A binder for this site had to solve several chemical problems at once: pair with the exposed backbone of a β-strand, cover the hydrophobic side chains on and beside it, and accommodate the lysines and arginine along the rim. The target was a DUF3887 domain-containing protein from Aestuariibaculum, and the starting design was a 68-residue minibinder.

Target sequence: MKTVIQFICILLISATTSCQSKTDKKKTSEVNRIELAENLSRKLLEAQKSGSYYKLSESEATPTMINGLNEDLQKNAYSQIKSMFGDFEDLKFEALKIYPKNGTSYDIFRFKGTFEKSNEVEIRAVLDKEGKLSGFFVKPWNDKL

Starting binder: MSEENKKYEYGEQNAQGFFPGKTEEEIKEFLEAMLDDVENYEVVKEYTAKDGGALLILRKKIRPLEEQ

Modelled complex:
Amino acid sequence: MKTVIQFICILLISATTSCQSKTDKKKTSEVNRIELAENLSRKLLEAQKSGSYYKLSESEATPTMINGLNEDLQKNAYSQIKSMFGDFEDLKFEALKIYPKNGTSYDIFRFKGTFEKSNEVEIRAVLDKEGKLSGFFVKPWNDKL
Amino acid sequence: MSEENKKYEYGEQNAQGFFPGKTEEEIKEFLEAMLDDVENYEVVKEYTAKDGGALLILRKKIRPLEEQ
Repeated sequence: MKTVIQFICILLISATTSCQSKTDKKKTSEVNRIELAENLSRKLLEAQKSGSYYKLSESEATPTMINGLNEDLQKNAYSQIKSMFGDFEDLKFEALKIYPKNGTSYDIFRFKGTFEKSNEVEIRAVLDKEGKLSGFFVKPWNDKL
Repeated sequence: MSEENKKYEYGEQNAQGFFPGKTEEEIKEFLEAMLDDVENYEVVKEYTAKDGGALLILRKKIRPLEEQ
């Protein structure tokens, strides 16, 4: 039993490393970042919809986002969102844009949002290279083509 | 509400977002990078954060009205 487990672990590591390690690692990282951005965007909007303040954690966002997107700003932001689009209902990932800047990069996630008054809304979440929220936008959807 | 001279026809729905940065220049850089058609928007309202960044409310300019 111990010998069999040891061989299985070695084989799995070797197969992963030799066959698809580069492609799988890149794909897994991108999928994880999409899910991170989606979950955080949903949590933020659902909390604001419920009249709650979503306190961003140090694991979720940069210090500037944590301190800047405070309770008053979240309340003001959602008041404008609700006035323009109605209450948040759902979102779906549509695209990722990578923006390089001075030795770092930002991932700009575009989600198509469904709101009470409109299903043509874009929600943009920006993650830095460490996966921390660095910007958040809600705007009318534009195909950009 | 005052009757202002409108320079543009405006869209019915605004854009908004929090643009992080320690300085106005950094906030502007984020705005320009993250709003694909930034030249088609103008800032209507700004809520600056004490520790950096701003919540911006922007309205989309559709077309000029200077033909009158």

All structures and outcomes here were computed, and none was checked by experiment.

In the starting model, Gln16 and Phe18 on the binder's second strand made backbone hydrogen bonds to target Val138 and Phe136. The binder's first helix lay across the target's sheet, while its third and fourth strands met a helical region. Each mutant was made from the running best, initially this design, and compared with it. Mutations always refer to the binder.

Binding-wise, the Ile57Leu mutant was predicted to be impaired. Ile57, on the binder's fourth strand, had rested against target Gln80, whereas the mutant could not be placed with confidence. Leucine has the same volume but branches farther from the backbone, so shape or strand preference may have mattered. Isoleucine stayed.

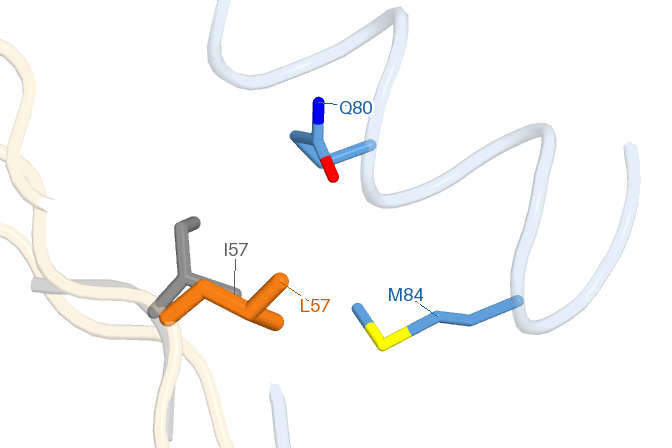
Ile57Leu is shown near target Gln80 and Met84, with the old side chain gray, the new one orange and target residues blue. Here and below, any dashes link polar atoms that lie close in one sampled model; the text follows the consensus of the predictions, so the two can differ.

For predicted binding to the target, Lys22Leu was very harmful. This binder loop lysine had no persistent target contact, yet replacing it left no reliable docking arrangement. The contacts did not explain the loss, and the mutation was dropped.

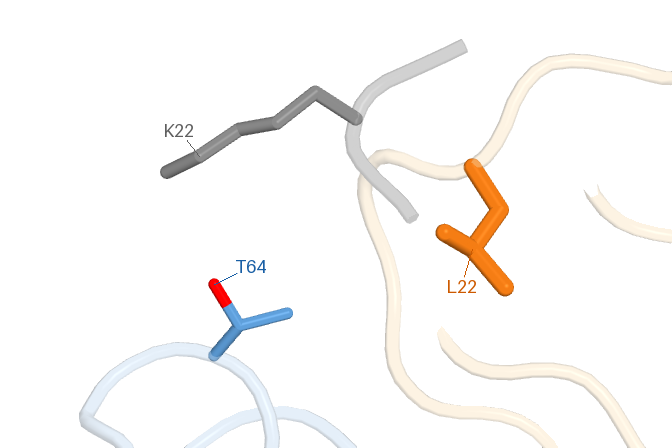
Lys22Leu is shown with target Thr64.

Gln13Ile/Gln16Leu sent modelled binding far below the running best. On the binder's second strand, Gln13 had touched target Phe85, and Gln16 had lain against target Ala77 and Ile81. With both amides replaced by hydrocarbon, no trustworthy complex emerged. The pair was discarded, though neither mutation could be blamed individually.

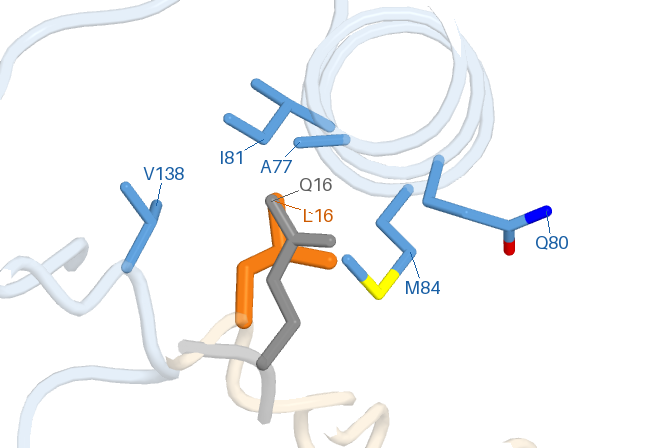
Gln16Leu is overlaid on the earlier design's pose beside target Ala77, Ile81 and Val138.

Glu12Asp/Gln13Ile amounted to a large downgrade in expected binding. It shortened a binder loop acid that had no stable partner and again replaced the glutamine next to target Phe85. The binder's placement became uncertain, and neither change was kept. Suspicion fell on the recurring Gln13Ile, although it had not been isolated.

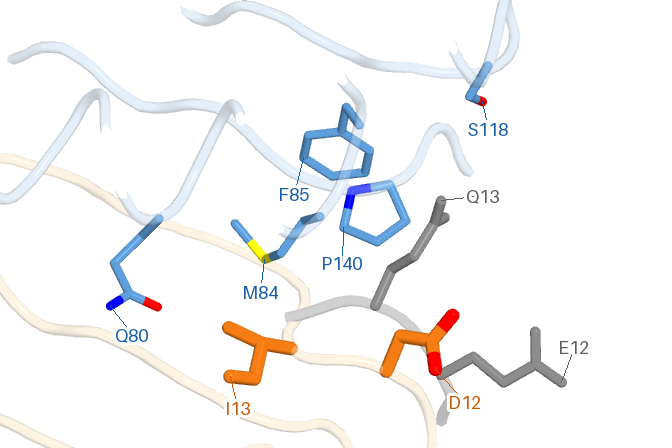
Glu12Asp/Gln13Ile is overlaid on the earlier design's pose near target Met84, Phe85 and Pro140.

The Ala15Trp/Glu29Gln mutant was predicted to be a worse binder than the running best. Binder Ala15 had sat against target Lys139, and Glu29 on the binder's helix had formed a salt bridge with target Lys101. Crowding by the indole or loss of the charge could have been responsible, but no dependable complex was obtained. Both were rejected.

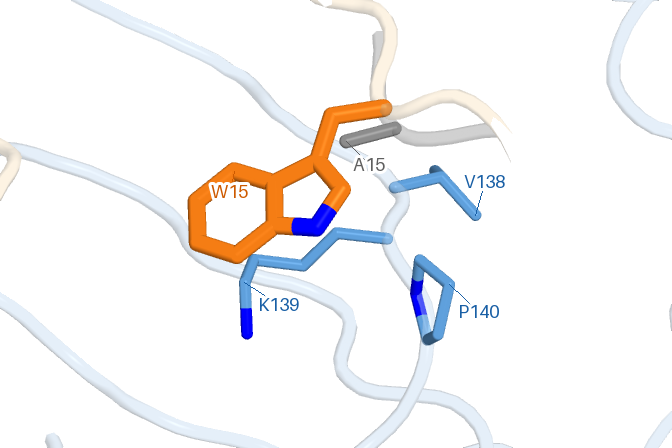
Ala15Trp is shown with target Val138, Lys139 and Pro140.

What followed from Ile57Lys was impairment of computed binding. A flexible, charged chain replaced the compact hydrocarbon beside target Gln80, and the binder found no convincing position. Since leucine had also fared worse, the retained isoleucine plausibly suited this strand through its β-branching.

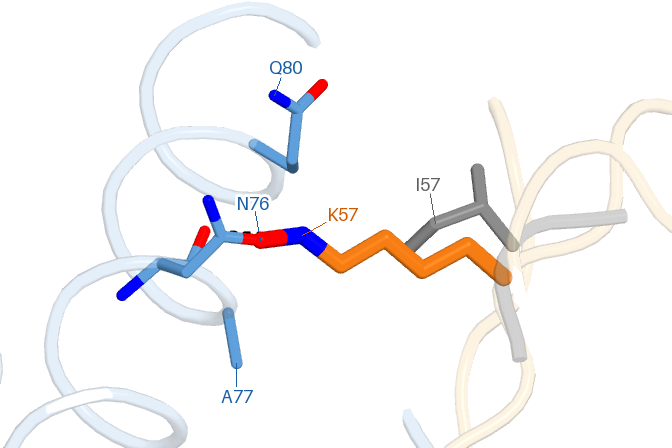
Ile57Lys is shown near target Asn76, Ala77 and Gln80.

Binding-wise, Met34Phe/Ile62Leu was predicted to be improved, and it became the running best. Met34, on the binder's helix, had contacted target Val126 and Phe137 and made a backbone hydrogen bond to target Arg124. Phenylalanine preserved these and also reached target Tyr106 and Ile108, while binder Tyr41 gained contact with target Lys139. The broad ring probably covered this hydrophobic patch more fully. Binder position 62, on the fifth strand, had no lasting target contact before or after, but its contribution could not be excluded.

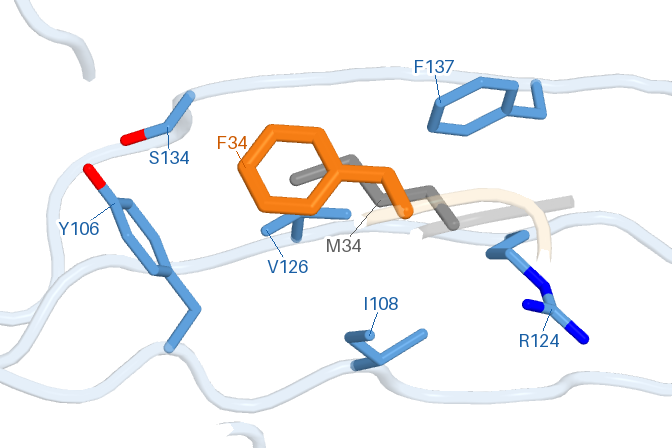
Met34Phe is shown among target Tyr106, Ile108, Val126 and Phe137.

For modelled binding, Gly17Ser/Phe19Met was severely harmful. On the binder's second strand, Gly17 had only grazed target Phe136 and Phe137, while serine pressed against the latter. Binder Met19 kept the old contact with target Phe137 and added Val126 and Gly135, but binder Asp36 and Asp37 lost target Leu145. Extra local contacts may therefore have cost fit elsewhere, and the pair was dropped.

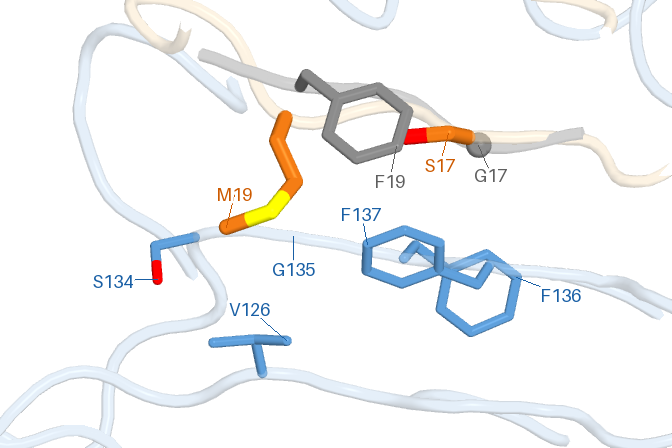
Gly17Ser/Phe19Met is shown with target Val126, Gly135, Phe136 and Phe137.

Gln16Leu/Asn40Asp raised predicted binding above the running best, and both mutations were carried forward. Like the glutamine, binder Leu16 met target Ala77 and Ile81 and paired its backbone with target Val138. Binder loop residue 40 only brushed target Asn142 in either form, and binder Pro20 gained contact with target Ser134. Leucine may have suited its nonpolar neighbors, or the added acid the basic rim; the pair did not separate these possibilities.

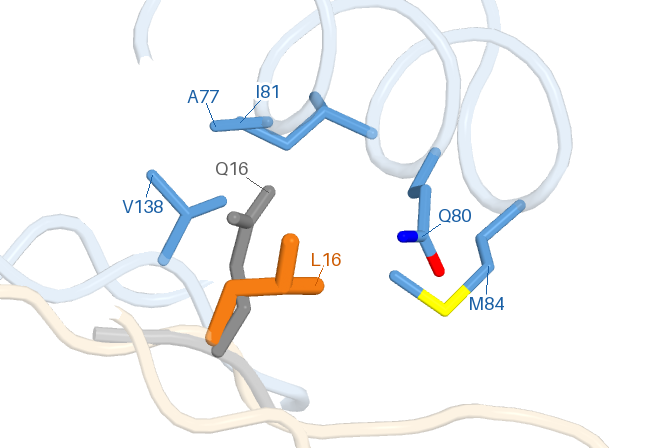
Gln16Leu is shown with target Ala77, Gln80, Ile81 and Val138.

Gln13Ile alone was a steep downgrade in computed binding and was rejected. The glutamine's contact with target Phe85 gave way to glancing contacts with target Gln80 and Met84. Binder Asn14 shifted from target Met84 to Pro140, and binder Pro20 lost target Ser134, suggesting that the strand had been displaced. This isolated Gln13Ile as damaging and made it the likely cause in both earlier pairs that contained it.

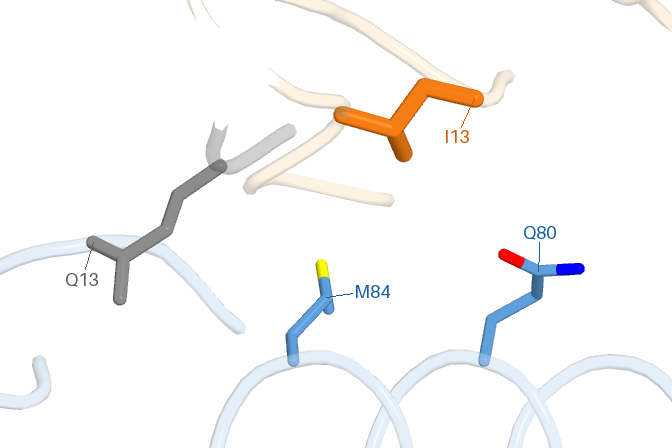
Gln13Ile is shown near target Gln80 and Met84, with the old binder overlaid on the new pose.

The Phe19Val mutant was predicted to bind better than the running best and took its place. Valine maintained the contact with target Phe137, which binder Leu31 and Leu35 now joined. Binder Phe34 also reached target Gly135, although binder Pro20 left target Ser134. A smaller, strand-favoring side chain apparently let the helix and adjoining loop settle more closely onto the target.

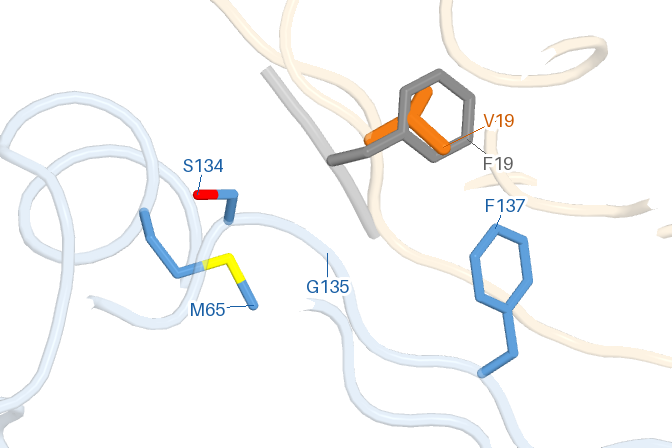
Phe19Val is shown with target Met65, Ser134, Gly135 and Phe137.

When the binder was changed by Asn14Met/Phe34Asn, no net effect on predicted binding followed. Binder position 14 stayed against target Met84. Binder Asn34 retained the backbone bond to target Arg124 and the contact with Val126, but lost target Tyr106, Gly135 and Phe137. Binder Ala33 also lost target Tyr99. Binder Phe30, however, gained target Val126, Gly135 and Phe137, so a neighboring ring may have compensated. The running best was retained.

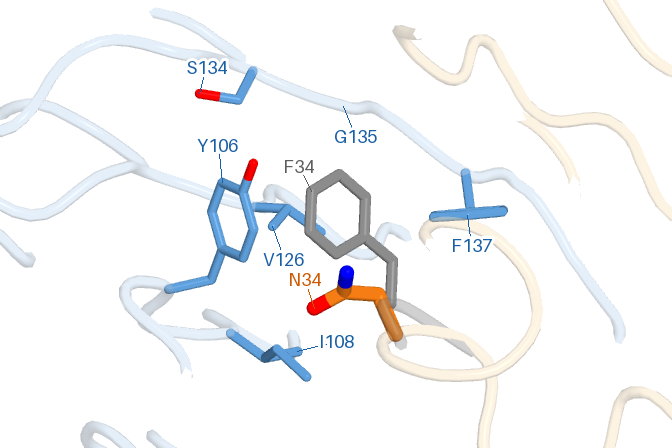
Phe34Asn is shown among target Tyr106, Val126, Gly135 and Phe137.

Binding-wise, the Ala15Glu mutant was modelled as greatly impaired. Where alanine had simply touched target Lys139, glutamate formed a salt bridge with it and reached target Pro140. But binder Asp37 lost its own bridge to that lysine, and binder Asn14 and Phe34 lost target Met84 and Gly135, respectively. The new acid seemed to compete for a partner already in use, and alanine stayed.

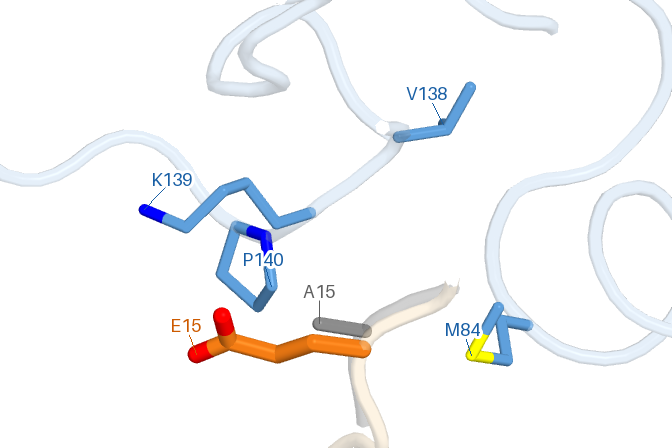
Ala15Glu is shown near target Met84, Lys139 and Pro140.

For expected binding, Asn14Leu/Leu16Ala was inconsequential and was not adopted. Binder position 14 still met target Met84. Binder Ala16 gave up target Ala77 and Gln80 but kept Ile81 and the backbone bond to Val138. Either the large side chain was dispensable, or the new leucine offset its loss.

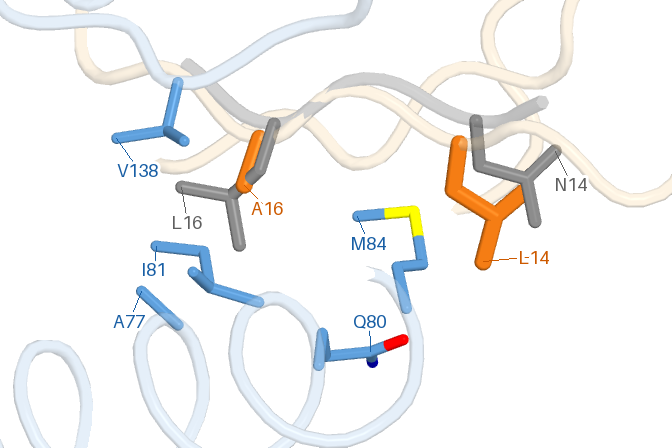
Asn14Leu/Leu16Ala is shown with target Ala77, Gln80, Ile81 and Met84.

Gln13Arg/Tyr47Phe left predicted binding about level with the running best, which stood. Binder Gln13, by then resting on target Pro140, became an arginine hydrogen-bonded to target Ser118. On the binder's third strand, Phe47 kept the tyrosine's contact with target Asn76 but lost Leu73. Binder position 13 appeared to accept a long polar chain more readily than isoleucine.

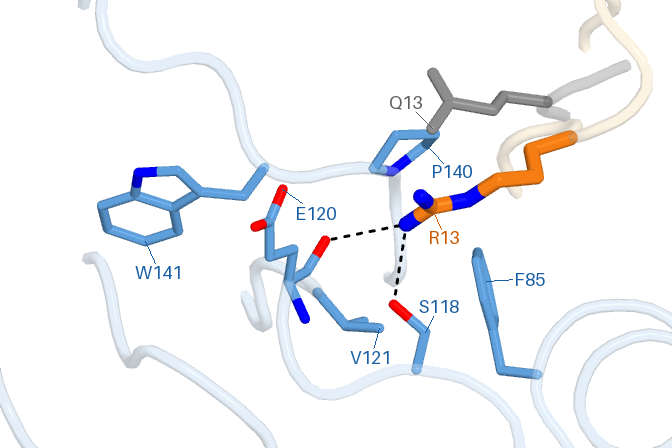
Gln13Arg is shown near target Phe85, Ser118 and Pro140.

Asp37Ser/Leu55Val counted as a downgrade to modelled binding. In the binder loop, Asp37 had made a salt bridge to target Lys139 and a hydrogen bond to target Asn142; neutral serine made neither. Shortening binder Leu55 preserved target Leu73 but lost Ala77, while binder Phe18 traded target Leu69 for Thr64. Either mutation could have contributed, and neither was kept.

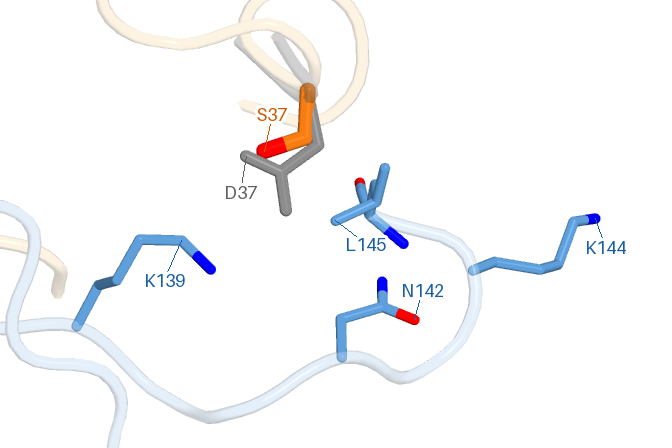
Asp37Ser is shown with target Lys139, Asn142 and Leu145.

The Leu35Arg/Leu55Ala mutant was predicted to be a far worse binder than the running best. Binder Leu35 had nestled among target Arg124, Phe137 and Lys139, and binder Leu55 had covered target Leu73 and Ala77. No credible complex remained to inspect. A positive charge between basic residues and lost hydrophobic cover were both plausible causes, and the pair was discarded.

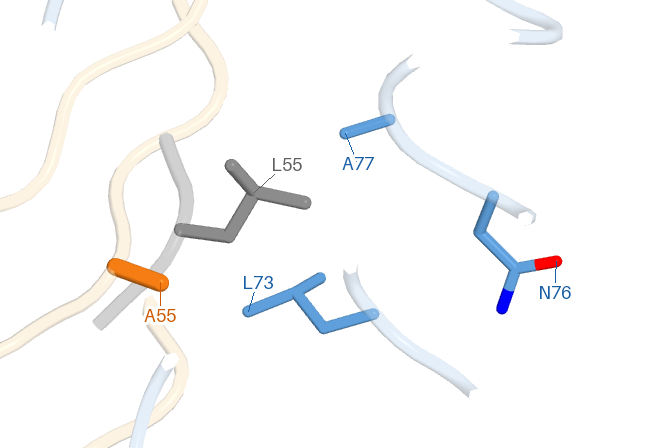
Leu55Ala is shown near target Leu73, Asn76 and Ala77.

For computed binding, Pro20Asn/Leu31Tyr was harmful and was set aside. Binder Pro20 had only skimmed the target, whereas asparagine hydrogen-bonded to target Thr62 and paired its backbone with target Ser134. However, Tyr31 on the binder's helix lost leucine's contact with target Phe137, and binder Leu16 and Phe34 lost target Ile81 and Gly135, respectively. The new hydrogen bonds apparently did not repay the lost packing.

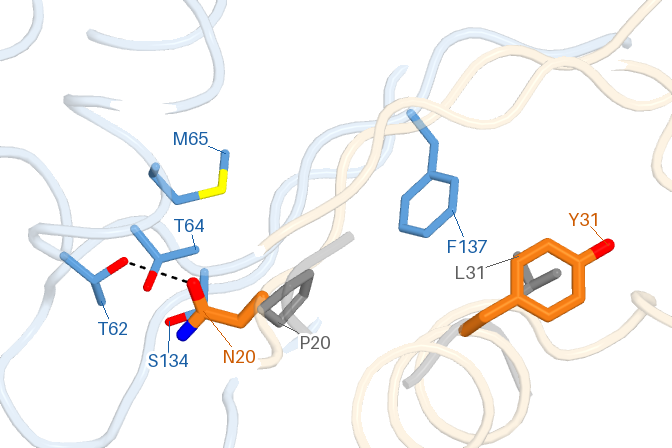
Pro20Asn/Leu31Tyr is shown with target Thr62, Ser134 and Phe137.

Leu16Gln/Gly17Phe brought predicted binding sharply down and was rejected. Binder Phe17 leaned on target Phe137, which glycine had scarcely reached, while binder Leu31 lost that ring. Binder Gln16 kept target Ala77 but lost Gln80, Ile81 and the backbone bond to Val138. Because glutamine had supported that bond earlier, the bulk replacing glycine was the likelier disturbance.

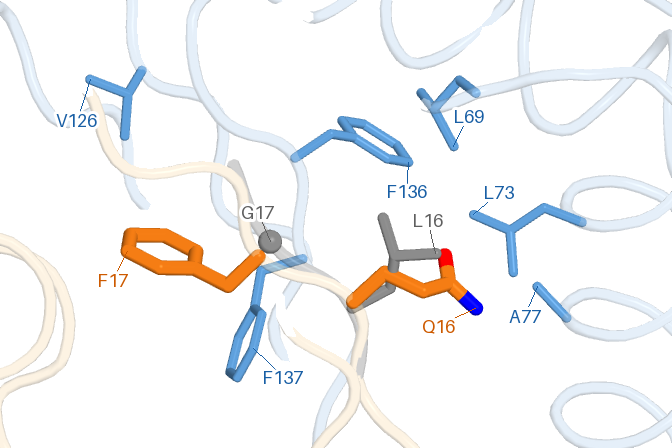
Leu16Gln/Gly17Phe is shown near target Ala77, Phe136 and Phe137, with the old binder overlaid on the new pose.

The best design overall carried Gln16Leu/Phe19Val/Met34Phe/Asn40Asp/Ile62Leu. It was predicted to bind far better than the start, with a confidently modelled interface.

Final binder: MSEENKKYEYGEQNALGFVPGKTEEEIKEFLEAFLDDVEDYEVVKEYTAKDGGALLILRKKLRPLEEQ

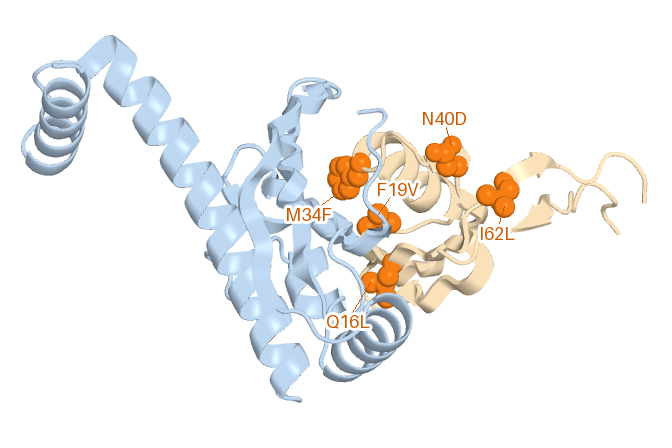
The final complex is shown with the target pale blue, the binder pale orange and the side chains that differ from the start as orange spheres.

The predictions favored a binder strand paired through positions 16 and 18 with target Val138 and Phe136. Binder Leu16 covered target Ala77, Gln80 and Ile81, although alanine was tolerated alongside Asn14Leu, and binder Phe18 covered target Met65, Gly68 and Leu69. The same strand did best with a long polar residue at 13, alanine at 15, glycine at 17 and compact valine at 19, while position 14 appeared permissive.

Around target Phe137, the models favored a hydrophobic cluster of binder Val19, Leu31, Phe34 and Leu35, with binder Leu55 and Ile57 against the neighboring target helix. Acids at binder positions 29, 36 and 37 matched the target's basic rim of Lys101, Lys97, Arg124 and Lys139. Single mutations argued against isoleucine at binder position 13, a competing acid at 15, leucine at 22, and leucine or lysine at 57. Paired mutations warned, less certainly, against bulk at 15 or 17, tyrosine at 31, positive charge at 35, a shorter chain at 55 and neutralizing the acids at 29 or 37.